# Designing a nanobody against a Cellulomonas DUF3052 protein

The site on the DUF3052 domain-containing protein from Cellulomonas sp. WB94 posed a problem of mixed chemistry. A helix presented a tryptophan and a proline close to adjacent, oppositely charged side chains, with a β-strand nearby. A binder had to cover nonpolar surface while leaving the charges around it either paired or in water.

Target sequence: MATKLLLKPGAALWVSDTATLDLVGTLPAGVTRVDAISSAGVAVLRAESRAAVDALLVAHGDRLAAVPVLWVLYPKGNRADINRDSLWPLLVPHGLRPITQVSVDDVWSALRFRALKEGERQMGDNG

Starting binder, a 126-residue nanobody: QVQLVESGGGLVQAGGSLRLSCAVSGRTDGILAMGWFRQAPGKEREFVATIEARSGSTLYADSVKGRFTISRDTAKNMVFLQMNSLKIEDTALYYCAVLQTIGSESGEESEFEAYWGQGTQVTVSS

This is the structural model for those sequences.
């Protein structure tokens, strides 16, 4: 799983909780966990519910756009009150847009975000 | 390119019903999901409902569950929002949205684009 999430040897990893770390699985050699998301080369957040997303954005929202590789895990199959389609618009006000997704397991998918490029229009901003 | 045209908005009394329609045209391959969002004055755009293109699986915002129904007509490339038991707080500009992959759907690194209509106004009066 680490390879699919672009977690390379020696990278600085931030995760939102222990359950998120379990979903990442075996870490490549030299990967270190960091306590501050601002120090992460790769950050992995877990959006188990709409309330969880709201809490993550309150806690970390202003720092997310600076993370080089940002993943948000979300439940498959519309089994929760959050899914891919309701998730990505919540990150748009924080200067982020979705770019790719990968399957983690039967329950979880991961949605990758990047910062808006200079001059780039926000996703969903039709003027 | 995908183009979206919403219709069916209007003025309605609380407790009433409206049906919104969205005509989807242009390059329609690679559509992953279709949905409805809304924005009231001074508020952030919020999710209302979505339908997965392949499975037909739906998700609704808690504020509209049991009152709103998303559906589609794949032959006509249309998506609908049936809104029943309307409340004053449902007053908003309603946008149809499409999430589309730009690349091959089989790749793990497919990129996304979202397309929005210009919106149709729904006003619920007491």
């Amino acid at each position: 799983m680490a390879t699919k999430l672009l977690l390379k040897p020696g990278a600085a990893l931030w995760v939102s909780d222990t359950a998120t770390l379990d979903l990442v699985g075996t870490l490549p050699a030299g990967v270190t966990r960091v306590d501050a998301i601002s120090s992460a080369g790769v950050a992995v957040l877990r959006a188990e519910s709409r309330a969880a997303v709201d809490a993550l954005l309150v806690a970390h929202g202003d720092r997310l756009a600076a993370v080089p590789v940002l993943w948000v895990l979300y439940p498959k199959g519309n089994r929760a009150d959050i899914n891919r389609d309701s998730l990505w618009p919540l990150l748009v006000p924080h200067g982020l847009r979705p770019i790719t997704q990968v399957s983690v397991d039967d329950v979880w998918s991961a949605l990758r975000f990047r910062a808006l490029k200079e001059g780039e229009r926000q996703m969903g901003d039709n003027g | 390119q995908v183009q979206l045209v919403e219709s069916g908005g209007g003025l309605v009394q609380a407790g009433g019903s409206l049906r919104l329609s969205c005509a989807v045209s242009g390059r329609t391959d690679g559509i992953l999901a279709m949905g409805w969002f809304r924005q009231a004055p001074g508020k952030e755009r919020e999710f209302v409902a979505t339908i997965e293109a392949r499975s037909g699986s739906t998700l609704y915002a808690d504020s509209v569950k049991g009152r709103f129904t998303i559906s589609r007509d794949t032959a006509k490339n249309m998506v609908f929002l049936q809104m029943n038991s309307l409340k004053i707080e449902d007053t908003a500009l309603y946008y149809c949205a499409v999430l589309q992959t730009i690349g091959s759907e089989s790749g793990e690194e497919s990129e996304f684009e979202a397309y929005w209509g210009q919106g149709t106004q729904v006003t619920v009066s007491s």

Numbering runs sequentially along each chain and follows no antibody scheme. Every structure and every effect on binding described here was computed rather than measured.

In the starting model, the binder's framework residues F37 and F47 lay against the target helix, and E52 in CDR2 formed a salt bridge with target R84 while sitting close to target D85. From CDR3, L99 touched target R84 and W88, F112 reached from the helix to the strand, and E113 paired with target R97.

Variant 1. The pair A33V and E111A was predicted to be highly favorable for binding relative to the starting design. In CDR1, alanine had only grazed target R84 and D85, whereas valine settled against target D85 and W88. Position 111 in CDR3 stayed marginal. Elsewhere, binder R45, E52 and A97 gained contacts with target V92, N83 and W88, respectively. Better coverage of the tryptophan was a plausible cause, but neither mutation was tested alone. Both were carried forward in the current lead.

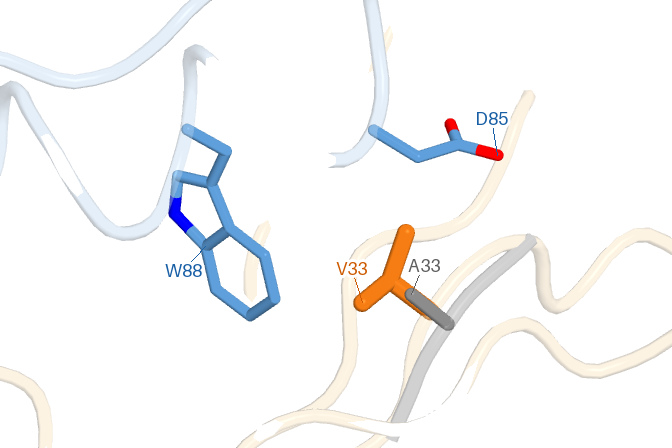
A33V beside target D85 and W88, with the old binder laid onto the new pose, the old side chain in gray, the new one in orange and target residues in blue. These views use one predicted model apiece and draw its polar contacts as dashes; the text goes by what most predictions agree on, which may be fewer bonds.

Variant 2. In the V33I variant, the modelled interaction with the target was greatly weakened. Isoleucine still met target D85 and W88, but despite gains elsewhere, binder F37 lost target P89 and binder E52 lost its hydrogen bond to target N83. The extra carbon may have changed how the neighboring residues sat on the helix. Valine stayed.

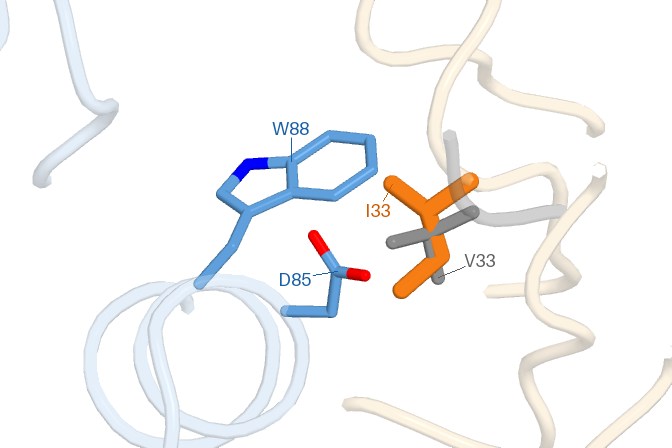
V33I with target D85 and W88.

Variant 3. Against the current lead, S110K was predicted to leave binding about unchanged. This CDR3 residue was hydrogen-bonded to target Q101 backbone to backbone, and lysine kept that bond. Its positive charge came near target R84 at no evident cost, perhaps because a flexible lysine can remain solvated. The mutation was not kept.

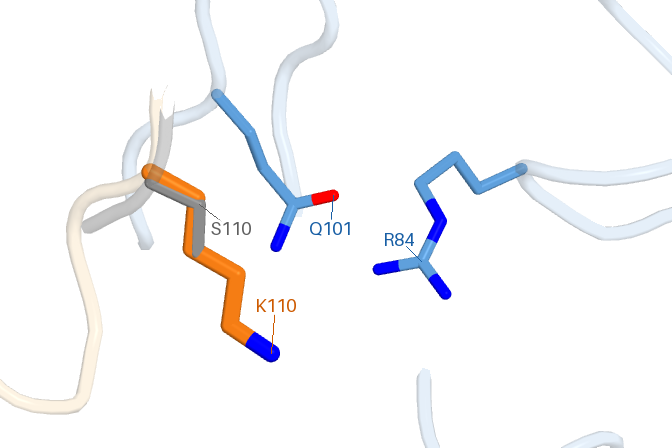
S110K with target R84 and Q101.

Variant 4. Here L99I sharply lowered predicted binding. Leucine in CDR3 had rested against target W88 and P98, but with isoleucine the binder could not be placed reliably, so there were no new contacts to interpret. Because the two residues are isomers, the result suggested a problem of shape, with the branch moved closer to the backbone. Leucine was retained.

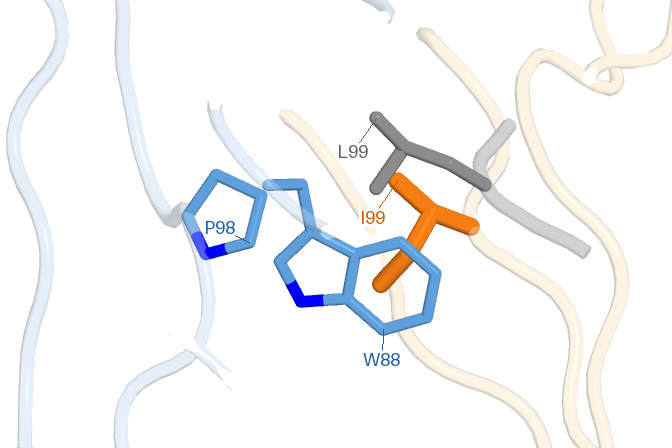
L99I with target W88 and P98.

Variant 5. E52R was computed to be favorable for binding. In the current lead, this CDR2 glutamate had made a hydrogen bond to target N83 but lay against target D85, another acid. Arginine gave up that bond and formed a salt bridge with the aspartate. Turning repulsion into attraction apparently outweighed the arginine's own proximity to target R84. E52R joined the current lead.

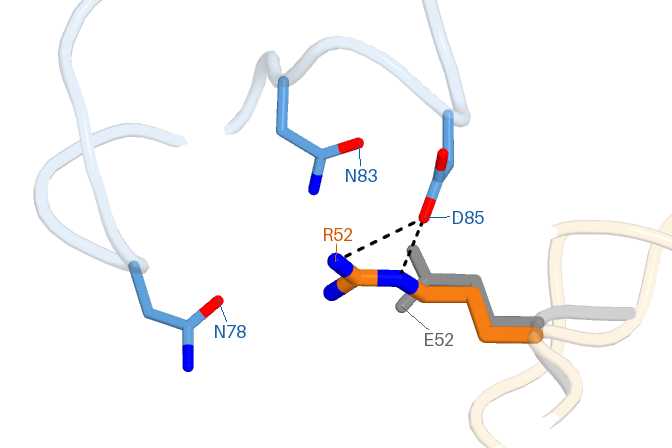
E52R with target N78, N83 and D85.

Variant 6. With V33Y and S110A together, the predicted interaction was essentially preserved. Tyrosine kept contact with target D85 and W88 and added hydrogen bonds to target R84 and D85, while alanine kept the backbone bond to target Q101. Binder E108 gained a hydrogen bond, but binder L32, T50 and A97 each lost a contact. Gains and losses may have cancelled, though the two mutations could not be separated. Neither was adopted.

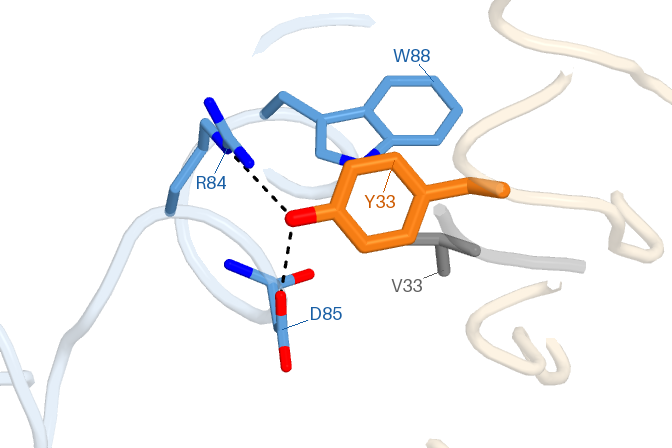
V33Y with target R84, D85 and W88.

Variant 7. Compared with the current lead, L99N was predicted to make the nanobody a poorer binder. Asparagine still reached target W88 but lost leucine's contact with target P98. An amide is costly to remove from water without a hydrogen-bonding partner, and it probably suited these nonpolar rings less well. Leucine stayed.

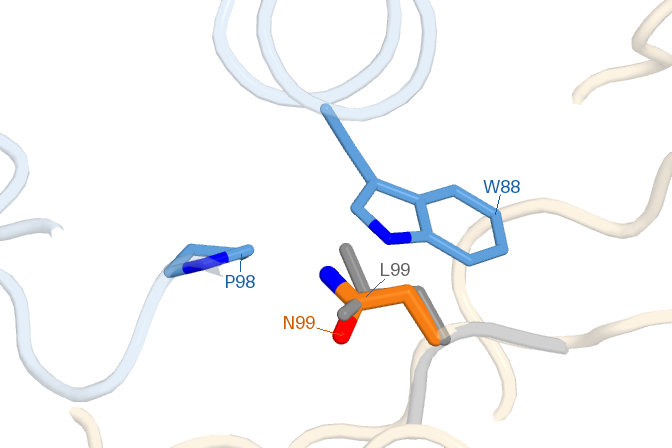
L99N with target W88 and P98.

Variant 8. Here S110K, now on the lead carrying R52, kept computed binding steady. As before, lysine preserved the main-chain bond to target Q101 and brought a like charge near target R84. The added arginine in CDR2 had evidently done little to alter this position's tolerance, and serine was retained.

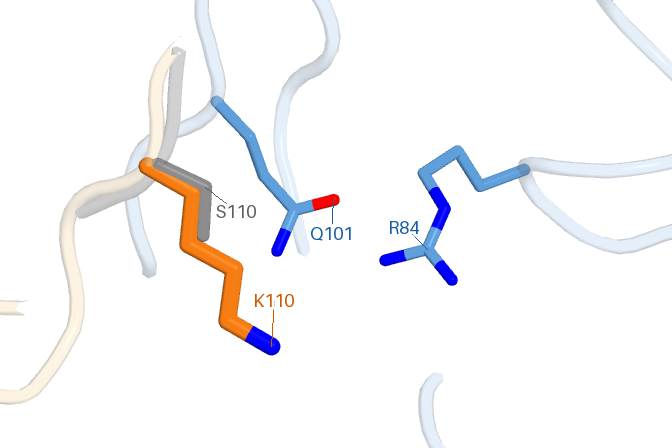
S110K with target R84 and Q101.

Variant 9. The combination of A97E and E113D, both in CDR3, was predicted to be highly unfavorable for binding. Binder A97 had touched target W88, and binder E113 had paired with target R97. No trustworthy arrangement of the complex emerged for the variant. A carboxylate beside the tryptophan could have been costly, as could a shorter reach to the arginine, but neither explanation was isolated. Both mutations were dropped.

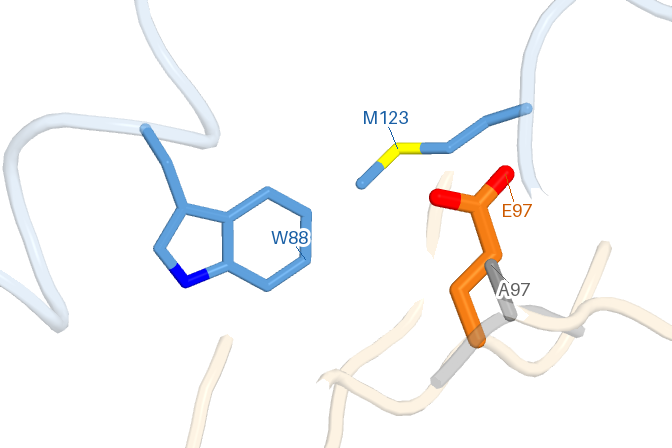
A97E with target W88 and M123.

Variant 10. In the E108Q variant, the modelled interaction was about as strong as before. The CDR3 glutamate had formed a salt bridge with target K76 and several kinds of contact with target S103. Glutamine kept only the backbone pairing with that serine and found a hydrogen bond to target K4. The charge therefore seemed dispensable, but the current lead was unchanged.

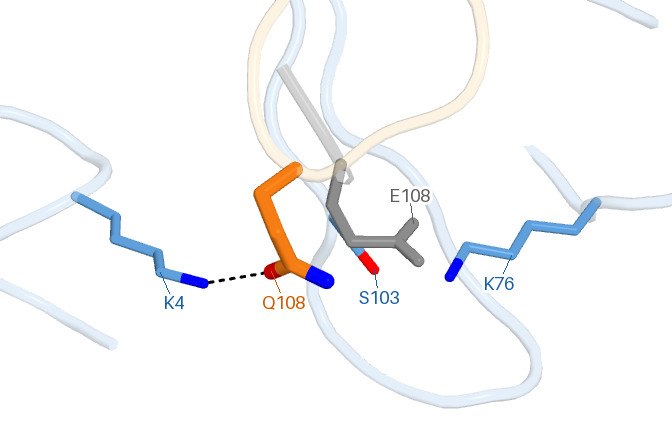
E108Q with target K4, K76 and S103.

Variant 11. Against the current lead, A114D was predicted to give a much poorer binder. This CDR3 alanine had only brushed target W88 and R97. Aspartate made a salt bridge with the arginine but also approached target E120, and the binder shifted. Binder L32, V33 and F37 lost contact with target R84, D85 and W88, respectively, although the phenylalanine picked up target M123. The new ion pair apparently could not repay the repulsion and disturbed packing, and the mutation was discarded.

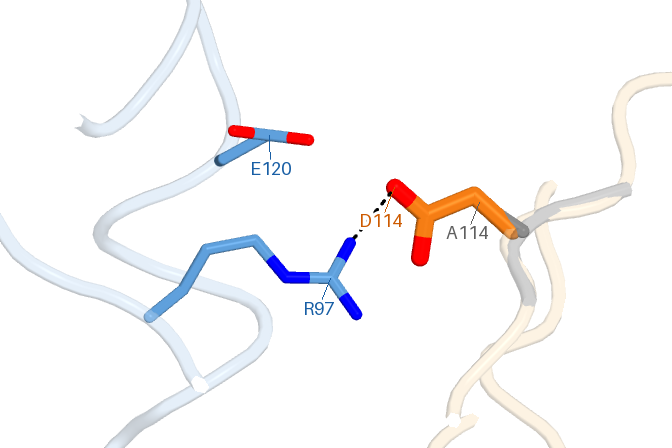
A114D with target R97 and E120, the old binder laid onto the new pose.

Variant 12. Here V33M lowered predicted binding substantially. Methionine kept target D85 and W88 and extended to target P89. Binder W116 also gained target W88, while binder L32 lost target R84. These contacts did not explain so large a drop, and size alone seemed insufficient, since tyrosine had been tolerated alongside S110A. Valine remained.

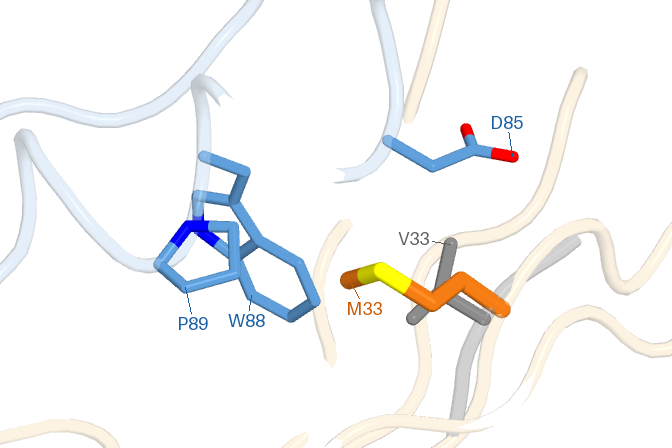
V33M with target D85, W88 and P89.

Variant 13. E109S was computed to be neutral for binding. The CDR3 glutamate had leaned on target V102, whereas the shorter serine only skimmed target Q101 and V102. That side-chain contact seemed to contribute little, and the mutation was not carried forward.

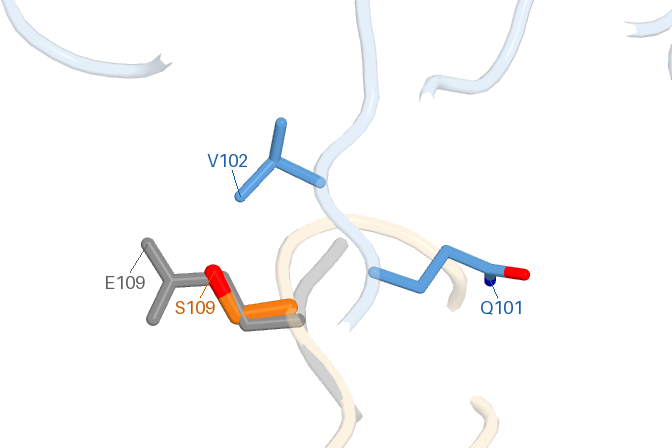
E109S with target Q101 and V102.

Variant 14. In the variant combining L59I and S110T, the predicted interaction was greatly weakened. Isoleucine in CDR2 touched target S86 as leucine had, and threonine kept the backbone bond to target Q101, so the contacts offered no explanation. Both mutations introduced β-branching, which can restrict the main chain, but either or both could have been responsible. Neither was kept.

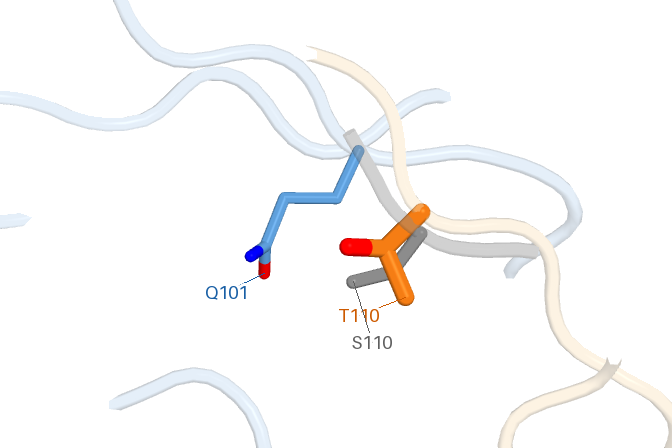
S110T with target Q101.

Variant 15. Relative to the current lead, A114L was predicted to make the nanobody a better binder. Where alanine had scarcely reached target W88 and R97, leucine lay against both. Binder L32, A97 and L99 lost contacts with target R84, W88 and P98, respectively. Filling the space beside the indole and the arginine with hydrocarbon probably outweighed those losses, without the repulsion that aspartate had brought. A114L entered the current lead.

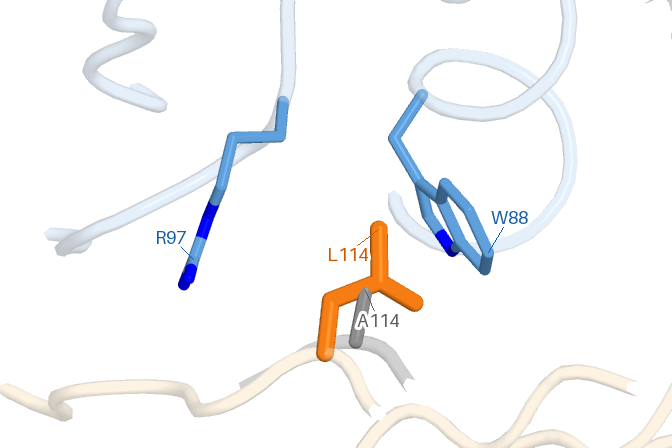
A114L with target W88 and R97.

Variant 16. Here S110G held modelled binding roughly level. Glycine lost serine's packing against target Q101 but kept the main-chain hydrogen bond, which needs no side chain. Binder E108 lost its backbone pairing with target S103, while binder E109 engaged that serine and formed a salt bridge with target K4. The loop seemed able to exchange these contacts at little cost. Serine stayed at binder position 110.

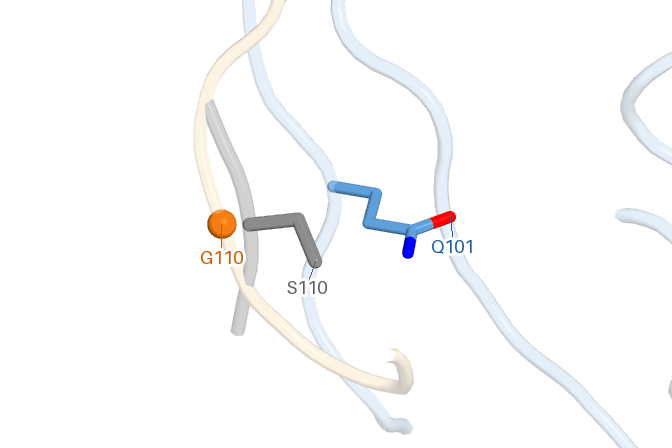
S110G with target Q101.

Variant 17. G103P was predicted to be neutral for binding. Neither glycine nor proline at this CDR3 position made a persistent contact with the target. Further along the loop, binder E108 lost its backbone bond to target S103, binder E109 left target V102, and binder E113 came near target E120. These changes apparently mattered little overall, and proline was not adopted.

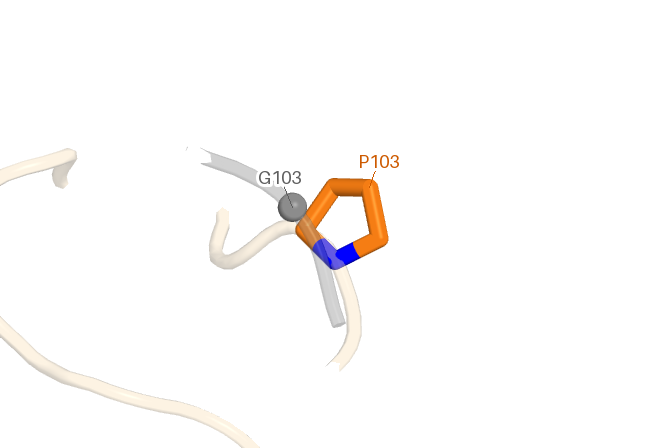
G103P, with no target residue close enough to be drawn.

Variant 18. With L99I, now on the lead carrying R52 and L114, the computed interaction was weakened. This time the complex could be interpreted. Isoleucine kept target W88 and added target P98, and binder R52 gained a hydrogen bond to target N83. The added contacts did not account for the decline, but losses in two backgrounds suggested that leucine's shape fitted better. The mutation was rejected.

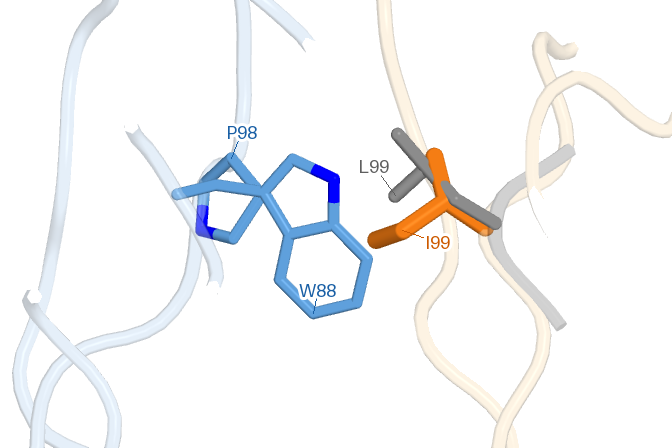
L99I with target W88 and P98.

The best design overall was variant 15, carrying A33V, E52R, E111A and A114L. It was predicted to bind far better than the starting nanobody, and its interface was modelled with confidence.

Final sequence: QVQLVESGGGLVQAGGSLRLSCAVSGRTDGILVMGWFRQAPGKEREFVATIRARSGSTLYADSVKGRFTISRDTAKNMVFLQMNSLKIEDTALYYCAVLQTIGSESGEESAFELYWGQGTQVTVSS

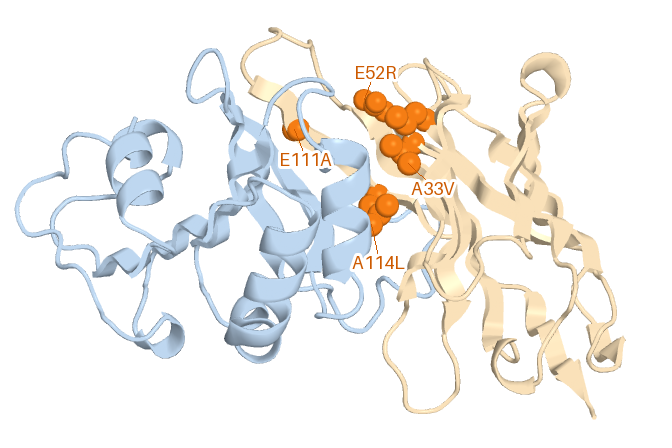
The whole final complex, with the target in pale blue, the binder in pale orange and the side chains that differ from the start as orange spheres.

Taken together, the predictions favored well-fitted nonpolar side chains around target W88, supplied by binder V33, F37, L99 and L114. Beside this patch they preferred arginine to glutamate at binder position 52, where it paired with target D85. Along the target strand, CDR3 made backbone hydrogen bonds through positions 108, 110 and 112, and the single substitutions tried at 108 to 110 made little difference. Binder F112 bridged helix and strand, and binder E113 paired with target R97, in both the starting and final models, though neither was tested alone.

The predictions disfavored isoleucine or methionine at binder position 33, isoleucine or asparagine at 99, and aspartate at 114, as well as the pairs A97E with E113D and L59I with S110T. An extra contact or a conservative substitution was no assurance of stronger predicted binding. What the models favored was valine and leucines fitted around the target's tryptophan, a positive partner for its helical aspartate, and no new acid at that nonpolar patch.